The target, a bacterial arsenate reductase, possibly a single domain of it: MTGCAGSPLLTVTIYHNPRCSKSRETLQILVDDGYQPTVVEYLKTPPPAKKLEELLGMLGMEPRDLMRRKEAAYGENGLNDPDLSREALIKAMVENPILIERPIVVHGDRAALGRPPESVRDIL
The starting binder, a nanobody of 120 residues: QVQLQESGGGSVQAGGSLRLSCVASGSISTINIIDWYRQAPGKQRELVAGIFSDGFTNYGDFVKGRFTISRDNAKNTVYLQMDSLKPEDTAVYYCAAGNDELPSQPPIYWGHGTQVTVSS

Structure prediction before any mutation:
């Protein structure tokens, strides 16, 4: 049984970029801790707006807190404008998933950003 | 600044093999990824393979096990071994370098490319 690694009945999901070293390290932590996570390559399958709202809520983040603000897409979409609505910022992440910081790990109703990778153990 | 120099391109019959080389020089400690991309006429540039400083490698789906990326750190050289070549592999192949913790758009360093032509 996996009592030290948390409940095996709850799903673990990682929003993953295999070309990101922290994302790979985080995935390895999940595997080492006995999980078989569902891997979502969010660059290929962007999370819809409703999912991003759920993730932001679980993470306790505002939309810009989850964005990679130095990406060209941030400037190209004018995302530094303080008058942009929350909905507009989330839509920008759906349309430009390169903006989404990674990896995001979800375990049940909890989420963590794997930066550093080890912090995801707090929600396992 | 990082400079990238490709070599090893050429013409080969379908089913043949080529090995591309990419020599990196300059501020190479600032990069942790070296990739191969390709671009056929009229098509967008697409990732072929990447190798990371931690040893991780990845490949475009179309590769299907036919290509192998590798690295010789003593020579600051990355290789792309291309086996079972098909006419569809005809393209200019580019070496590119970057850092996976920085924004993907800048800065990225590119070589000037090497032509691969596969005849049926």
């Amino acid at each position: 049984m996996t009592g030290c690694a948390g409940s095996p009945l709850l799903t673990v999901t990682i929003y993953h970029n295999p070309r990101c070293s922290k994302s790979r390290e985080t995935l390895q932590i999940l595997v080492d801790d006995g999980y078989q996570p569902t891997v979502v390559e969010y660059l290929k399958t962007p999370p819809p707006a409703k999912k991003l709202e759920e993730l932001l809520g679980m993470l306790g983040m505002e939309p810009r807190d989850l964005m990679r603000r130095k990406e060209a897409a941030y400037g190209e979409n004018g995302l530094n404008d303080p008058d942009l609505s929350r909905e507009a910022l989330i839509k920008a992440m759906v349309e430009n998933p390169i903006l989404i910081e990674r990896p995001i790990v979800v375990h049940g109703d909890r989420a963590a950003l794997g930066r550093p990778p080890e912090s995801v153990r707090d929600i396992l | 600044q990082v400079q990238l120099q490709e070599s090893g391109g050429g013409s080969v019959q379908a089913g043949g093999s080529l090995r591309l080389s990419c020599v990196a020089s300059g501020s190479i400690s600032t990069i942790n990824i070296i990739d191969w991309y390709r671009q056929a006429p009229g098509k967008q540039r697409e990732l072929v393979a990447g190798i990371f400083s931690d040893g991780f490698t990845n490949y475009g789906d179309f590769v299907k096990g036919r290509f192998t990326i590798s690295r010789d750190n003593a020579k600051n050289t990355v290789y792309l071994q291309m086996d079972s070549l098909k006419p569809e592999d005809t393209a200019v192949y580019y070496c590119a370098a970057g850092n996976d913790e920085l924004p993907s758009q800048p800065p990225i360093y590119w070589g000037h490319g090497t032509q691969v032509t596969v005849s049926s």

Arsenate reductase is an enzyme that converts arsenate to arsenite. The site considered here is formed by loop residues P18, R19, C20, L43, R68, K70, E71, R102 and R115 of the target, with S21, K22, R24, A72 and I98 contributed by helices. Seven of these fourteen side chains are basic and only one, E71, is acidic, so the surface is strongly positive. Residues of both chains are numbered sequentially along the sequences shown, not by an antibody scheme.

The starting nanobody met this surface mainly with its second and third complementarity-determining loops, CDR2 and CDR3. From CDR1, D35 formed a salt bridge with the target's R19. Framework residue L47 and the CDR2 residues F52 and N58 packed against the same arginine, and N58 also hydrogen-bonded to it. Elsewhere in CDR2, D54 paired with R24, while F56 lay against P18 and R24. In CDR3, D100 contacted C20, S21 and R102, and E101 reached S21, K22 and R115. The backbone of L102 hydrogen-bonded to R68, P103 packed on K70 and E71, and S104 hydrogen-bonded to E71.

Mutations were tried in steps, each on the current lead, meaning the best design up to that point. Both the structures and the direction of every change in binding come from computation, and no measurement has confirmed them.

E101Y in the binder — predicted to weaken binding to the target. Residue 101 lies in CDR3, where the glutamate had hydrogen-bonded to S21 and formed salt bridges with K22 and R115. The tyrosine kept no steady contact with the target, and the whole binder was modelled in a different pose. A likely reason is the loss of negative charge facing two basic residues, which an uncharged tyrosine cannot replace. The starting design remained the current lead.

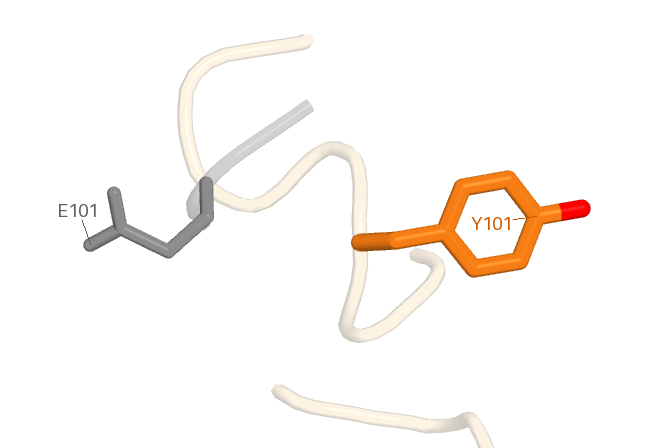
Close-up of E101Y, with the old side chain in gray and the new one in orange, the old binder laid onto the new pose; no target residue is close enough to be drawn. Throughout, dashed lines are the polar contacts of just the one model drawn; only those that persist from model to model count as bonds in the text.

Judged against the current lead, I33V and F56Y together were predicted to confer improved binding to the target. Residue 33, in CDR1, made only marginal contact with R19, both as isoleucine and as the slightly smaller valine. At position 56, in CDR2, tyrosine kept phenylalanine's packing on P18 and R24. Tyrosine retains the aromatic ring and adds a polar hydroxyl, which may suit a site rich in charge, but the contacts themselves did not change and the two mutations were not separated. Both were carried into the new current lead.

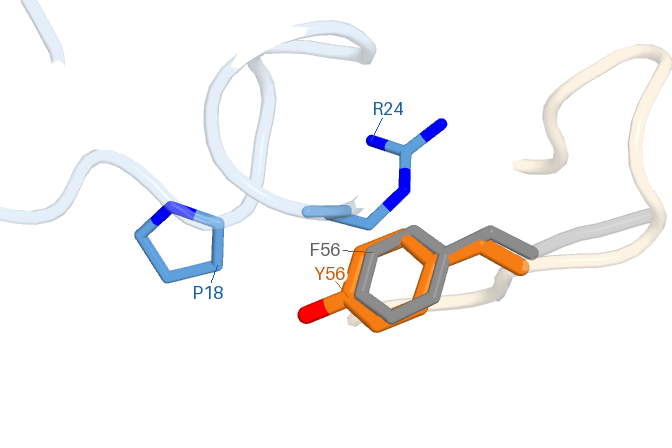
Close-up of F56Y, with the target's P18 and R24.

Variant Y56K with P103K, modelled against the target: a large predicted loss in affinity. The tyrosine in CDR2 had packed on P18 and R24, and the proline in CDR3 on K70. With both replaced by lysine, the model did not settle on a reliable placement, so the new contacts cannot be read. Two added positive charges facing a basic surface probably caused repulsion, though the share of each lysine is unknown. The current lead was kept.

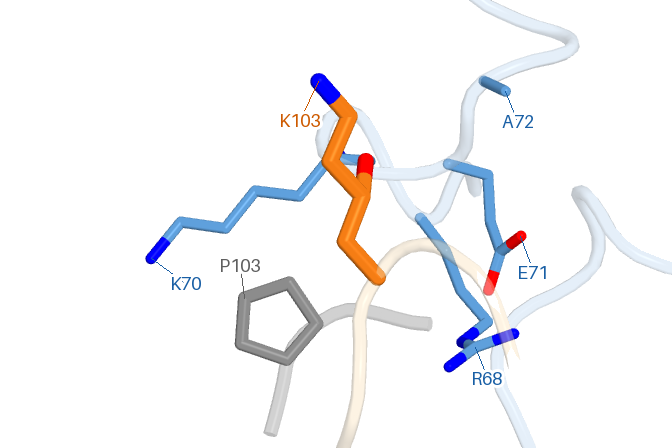
Close-up of P103K, with the target's R68, K70, E71 and A72.

According to the prediction, the V33D variant bound the target far worse than the current lead. The valine in CDR1 had only grazed R19, whereas the aspartate formed a salt bridge with it. In CDR3, E101 gained a salt bridge with R115 but gave up its hydrogen bond to S21. On contacts alone this looks like a fair exchange, so they do not explain the size of the loss. One possibility is that R19 was already paired with D35, leaving a second acid nearby to add more repulsion than attraction. V33 was retained.

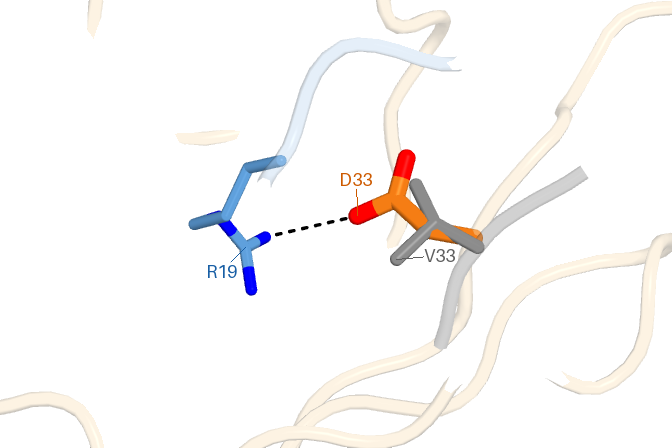
Close-up of V33D, with the target's R19.

For D35Q, predicted binding to the target was far lower. In CDR1, D35 had held R19 through a salt bridge; glutamine, similar in polarity but uncharged, made no steady contact. The effects spread to neighbouring residues: L47 no longer packed on R19, N58 lost its hydrogen bond to that arginine, and D100 came away from C20. The inference is that R19 needs a negative charge at this position, not merely a polar group. The mutation was dropped.

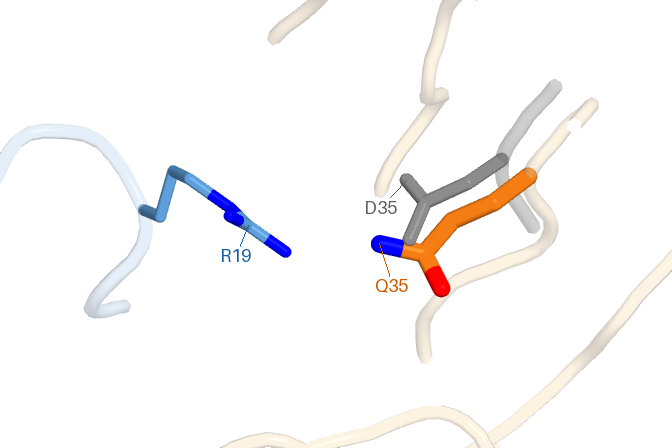
Close-up of D35Q, with the target's R19.

P103A in the binder — predicted to strengthen binding to the target. The proline in CDR3 had packed on K70, while the smaller alanine only brushed K70 and E71. The gains appeared in the residues just before it: the backbone of D100 formed a hydrogen bond to R68, and E101 packed on K22 and formed a salt bridge with R115, at the cost of its hydrogen bond to S21. Alanine constrains the backbone less than proline does, which may have let these neighbours settle better. A103 became part of the current lead.

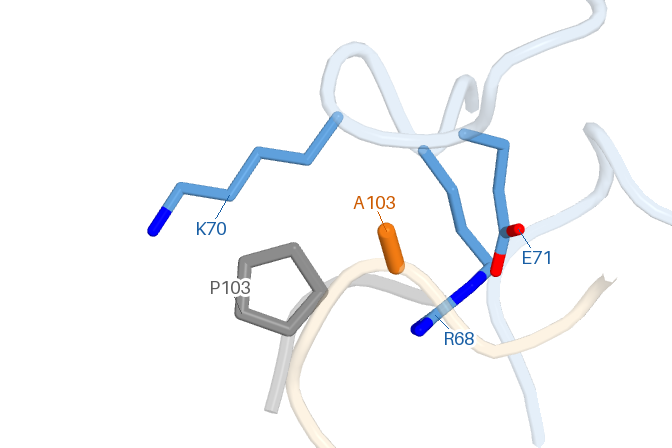
Close-up of P103A, with the target's R68, K70 and E71.

Judged against the current lead, G50S and F52H together were predicted to confer greatly diminished binding to the target. Both residues lie in CDR2. G50 had touched R19 only lightly, and S50 made no steady contact. F52 had packed on R19, and H52 still did, yet L47 and N58 both lost their packing on that arginine, and N58 its hydrogen bond as well. Histidine is smaller and more polar than phenylalanine and may be a poorer partner here, but the added serine could equally have been responsible. Neither mutation was kept.

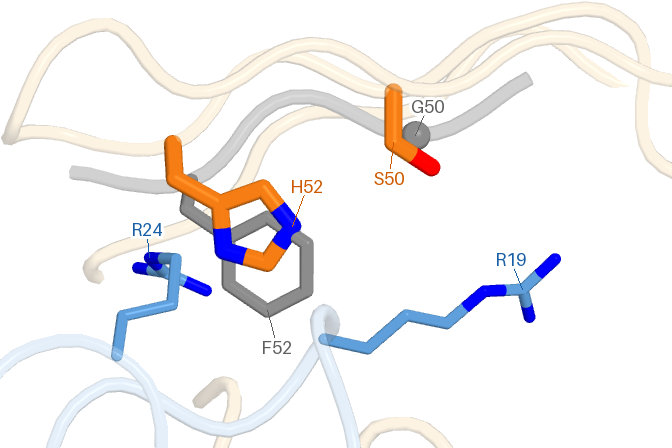
Close-up of G50S and F52H, with the target's R19 and R24.

Variant F52L, modelled against the target: a large predicted loss in affinity. This step changed position 52 alone. Where the CDR2 phenylalanine had packed on R19, leucine made only faint contact with R19 and R24. L47 also lost its packing on R19, and D100 lost both its contact with C20 and its hydrogen bond to S21. Leucine is hydrophobic but has no aromatic ring, so the broad face of phenylalanine is probably what mattered against the arginine. F52 stayed.

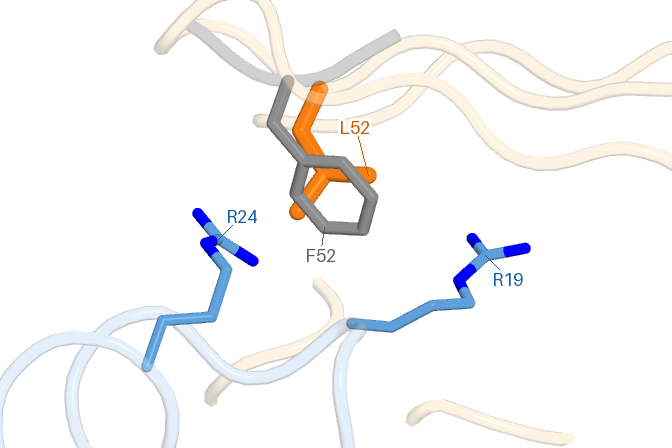
Close-up of F52L, with the target's R19 and R24.

According to the prediction, the S104T variant bound the target better than the current lead. In CDR3, S104 had hydrogen-bonded to E71 through both its backbone and its side chain, and T104 did exactly the same. Threonine keeps serine's hydroxyl and adds a methyl group, but the contacts show no new interaction that would account for the gain. T104 was carried forward.

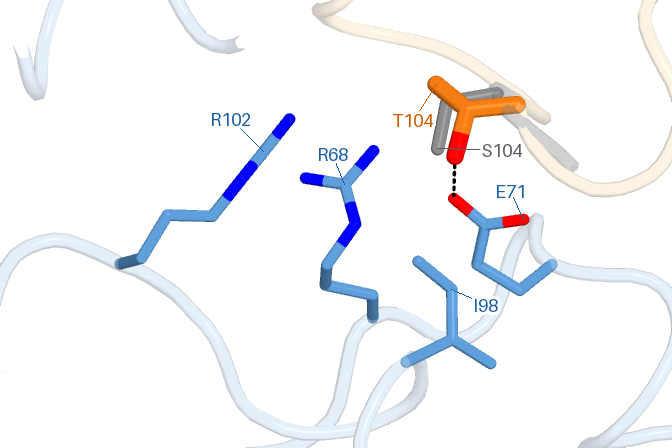
Close-up of S104T, with the target's R68, E71, I98 and R102.

For Y56E with A103T, predicted binding to the target was far lower. In CDR2, the tyrosine's packing on P18 and R24 gave way to a salt bridge between E56 and R19. In CDR3, A103 had barely met K70 and E71, whereas T103 packed on P18 and hydrogen-bonded to E41. These new contacts belonged to a different pose of the binder, so they replaced the earlier interface instead of adding to it. Losing the aromatic ring at 56 may have contributed, but the pair cannot be separated. The current lead was unchanged.

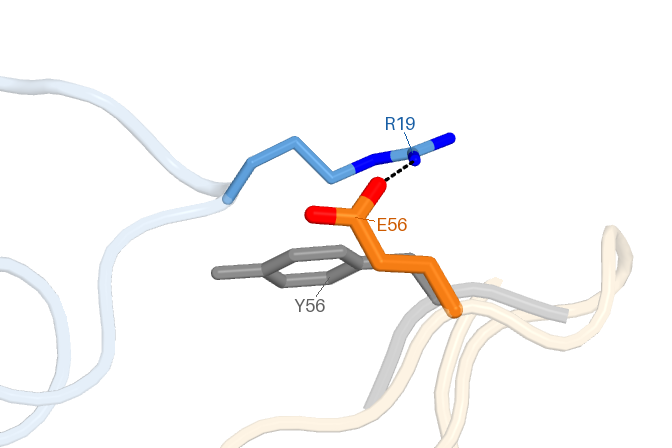
Close-up of Y56E, the old binder laid onto the new pose, with the target's R19.

E101G and T104P in the binder — together predicted to weaken binding to the target severely. Both are CDR3 positions. E101 had packed on K22 and formed salt bridges with K22 and R115; G101, with no side chain to offer, only skimmed R68 and R102. T104 had hydrogen-bonded to E71 through backbone and side chain, whereas P104 packed on I98 instead. The backbone hydrogen bonds from D100 to R68 and R102 were lost, as was L102's packing on K70. The double change removed both a charge and a hydroxyl that had been in use, a plausible cause, though the two losses cannot be weighed separately. Both mutations were discarded.

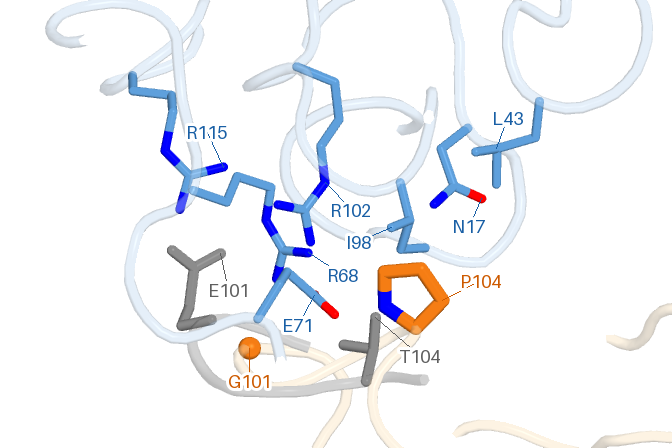
Close-up of E101G and T104P, with the target's N17, L43, R68, E71, I98, R102 and R115.

Judged against the current lead, Q105R was predicted to confer greatly diminished binding to the target. Q105, near the end of CDR3, had packed on I98 and made a backbone hydrogen bond to E71. R105 kept the packing but not the hydrogen bond. A103 now packed on K70, yet D100 lost its backbone bond to R68, L102 its packing on K70, and T104 its backbone bond to E71. Another positive charge beside a largely basic surface is a likely source of the disturbance. Q105 was retained.

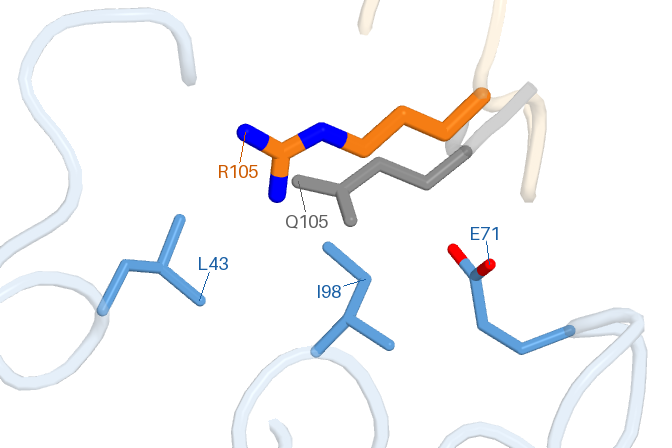
Close-up of Q105R, with the target's L43, E71 and I98.

Variant Y56F with T104S, modelled against the target: a predicted loss in affinity. In CDR2, F56 packed on P18 and R24 just as Y56 had. In CDR3, S104 kept both hydrogen bonds to E71 made by T104. The contacts therefore do not explain the result. What the two changes removed was one hydroxyl at 56 and one methyl at 104, so these small groups appear to help, in a proportion this step leaves open. The current lead kept Y56 and T104.

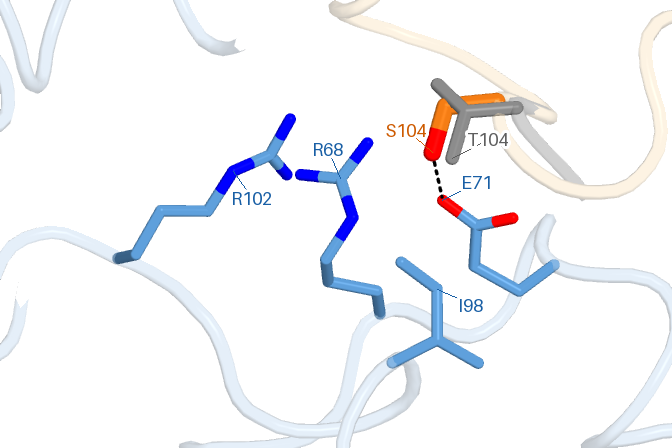
Close-up of T104S, with the target's R68, E71, I98 and R102.

According to the prediction, the D100S variant bound the target far worse than the current lead. D100 had been a busy CDR3 residue: it packed on C20, its side chain hydrogen-bonded to S21, including the backbone there, and its own backbone bonded to R68 and R102. S100 made no steady contact. The binder shifted, L47 came off R19, E101 lost its salt bridge with K22, and L102 its packing on K70. Serine is polar but shorter and uncharged, and probably could not do the work of the aspartate. The mutation was dropped.

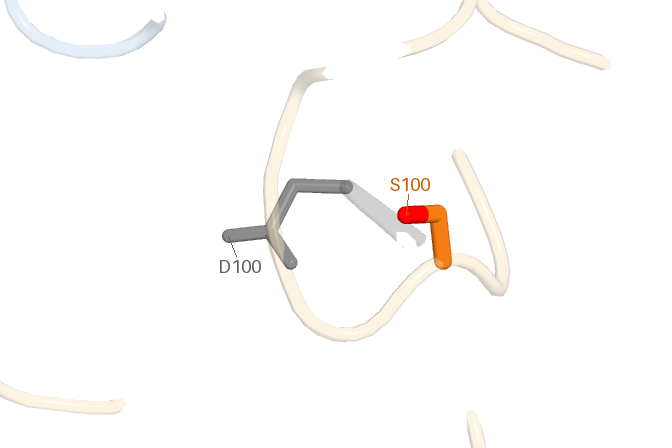
Close-up of D100S, the old binder laid onto the new pose; no target residue is close enough to be drawn.

For D100Y, predicted binding to the target was far lower. The tyrosine packed on R24, but every contact the aspartate had made with C20, S21, R68 and R102 was gone. The pose shifted again, with L47 leaving R19, L102 leaving K70, and Q105 losing its backbone hydrogen bond to E71. A large aromatic side chain probably does not fit where a small acid had sat. D100 was kept.

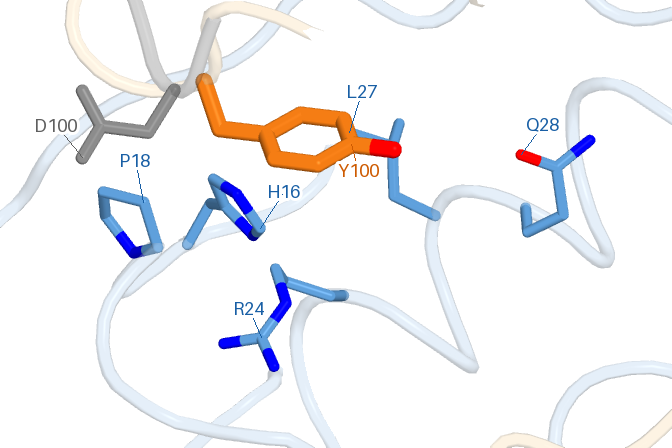
Close-up of D100Y, the old binder laid onto the new pose, with the target's H16, P18, R24, L27 and Q28.

The best design overall was therefore the one carrying I33V, F56Y, P103A and S104T, predicted to bind far better than the starting nanobody: QVQLQESGGGSVQAGGSLRLSCVASGSISTINVIDWYRQAPGKQRELVAGIFSDGYTNYGDFVKGRFTISRDNAKNTVYLQMDSLKPEDTAVYYCAAGNDELATQPPIYWGHGTQVTVSS

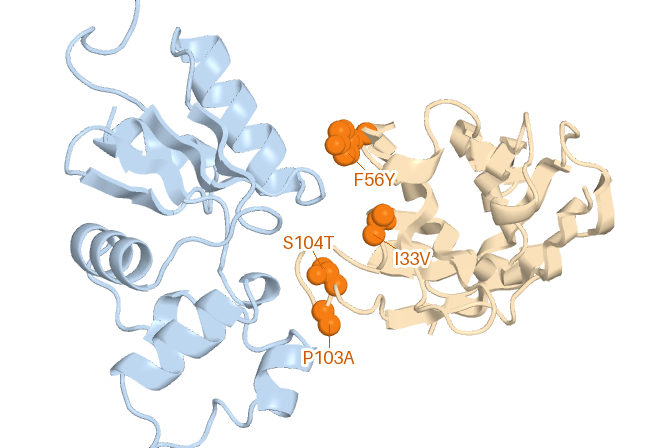
The whole final complex, with the target in pale blue, the binder in pale orange, and the side chains that differ from the start as orange spheres.

The predictions favor a binder that answers this basic surface with well-placed acids and one broad aromatic face. R19 is the centre of the site. It calls for an aspartate at 35, where glutamine failed, and a phenylalanine at 52, where leucine failed alone and histidine failed alongside G50S; L47 and N58 complete its surroundings. In CDR3, an aspartate at 100 serves C20 and S21, and neither serine nor tyrosine replaced it. A glutamate at 101 suits K22 and R115: tyrosine was worse there, as was glycine when paired with T104P. D54 pairs with R24 but was never varied, so its importance is only inferred.

Around this core, the preferences are finer. Position 56 favors an aromatic residue against P18 and R24, with tyrosine apparently ahead of phenylalanine, although every test there was paired with another mutation. Position 103 favors a small alanine over proline, and position 104 a threonine over serine, facing E71. Position 105 is better left as glutamine than made arginine.

What to avoid is added positive charge, as both steps that introduced it were predicted to do far worse. Extra negative charge is no remedy by itself: V33D gained a salt bridge with R19 and still lost heavily. On this target, a new contact appears to be worth having only if the existing network around R19, S21 and E71 survives it.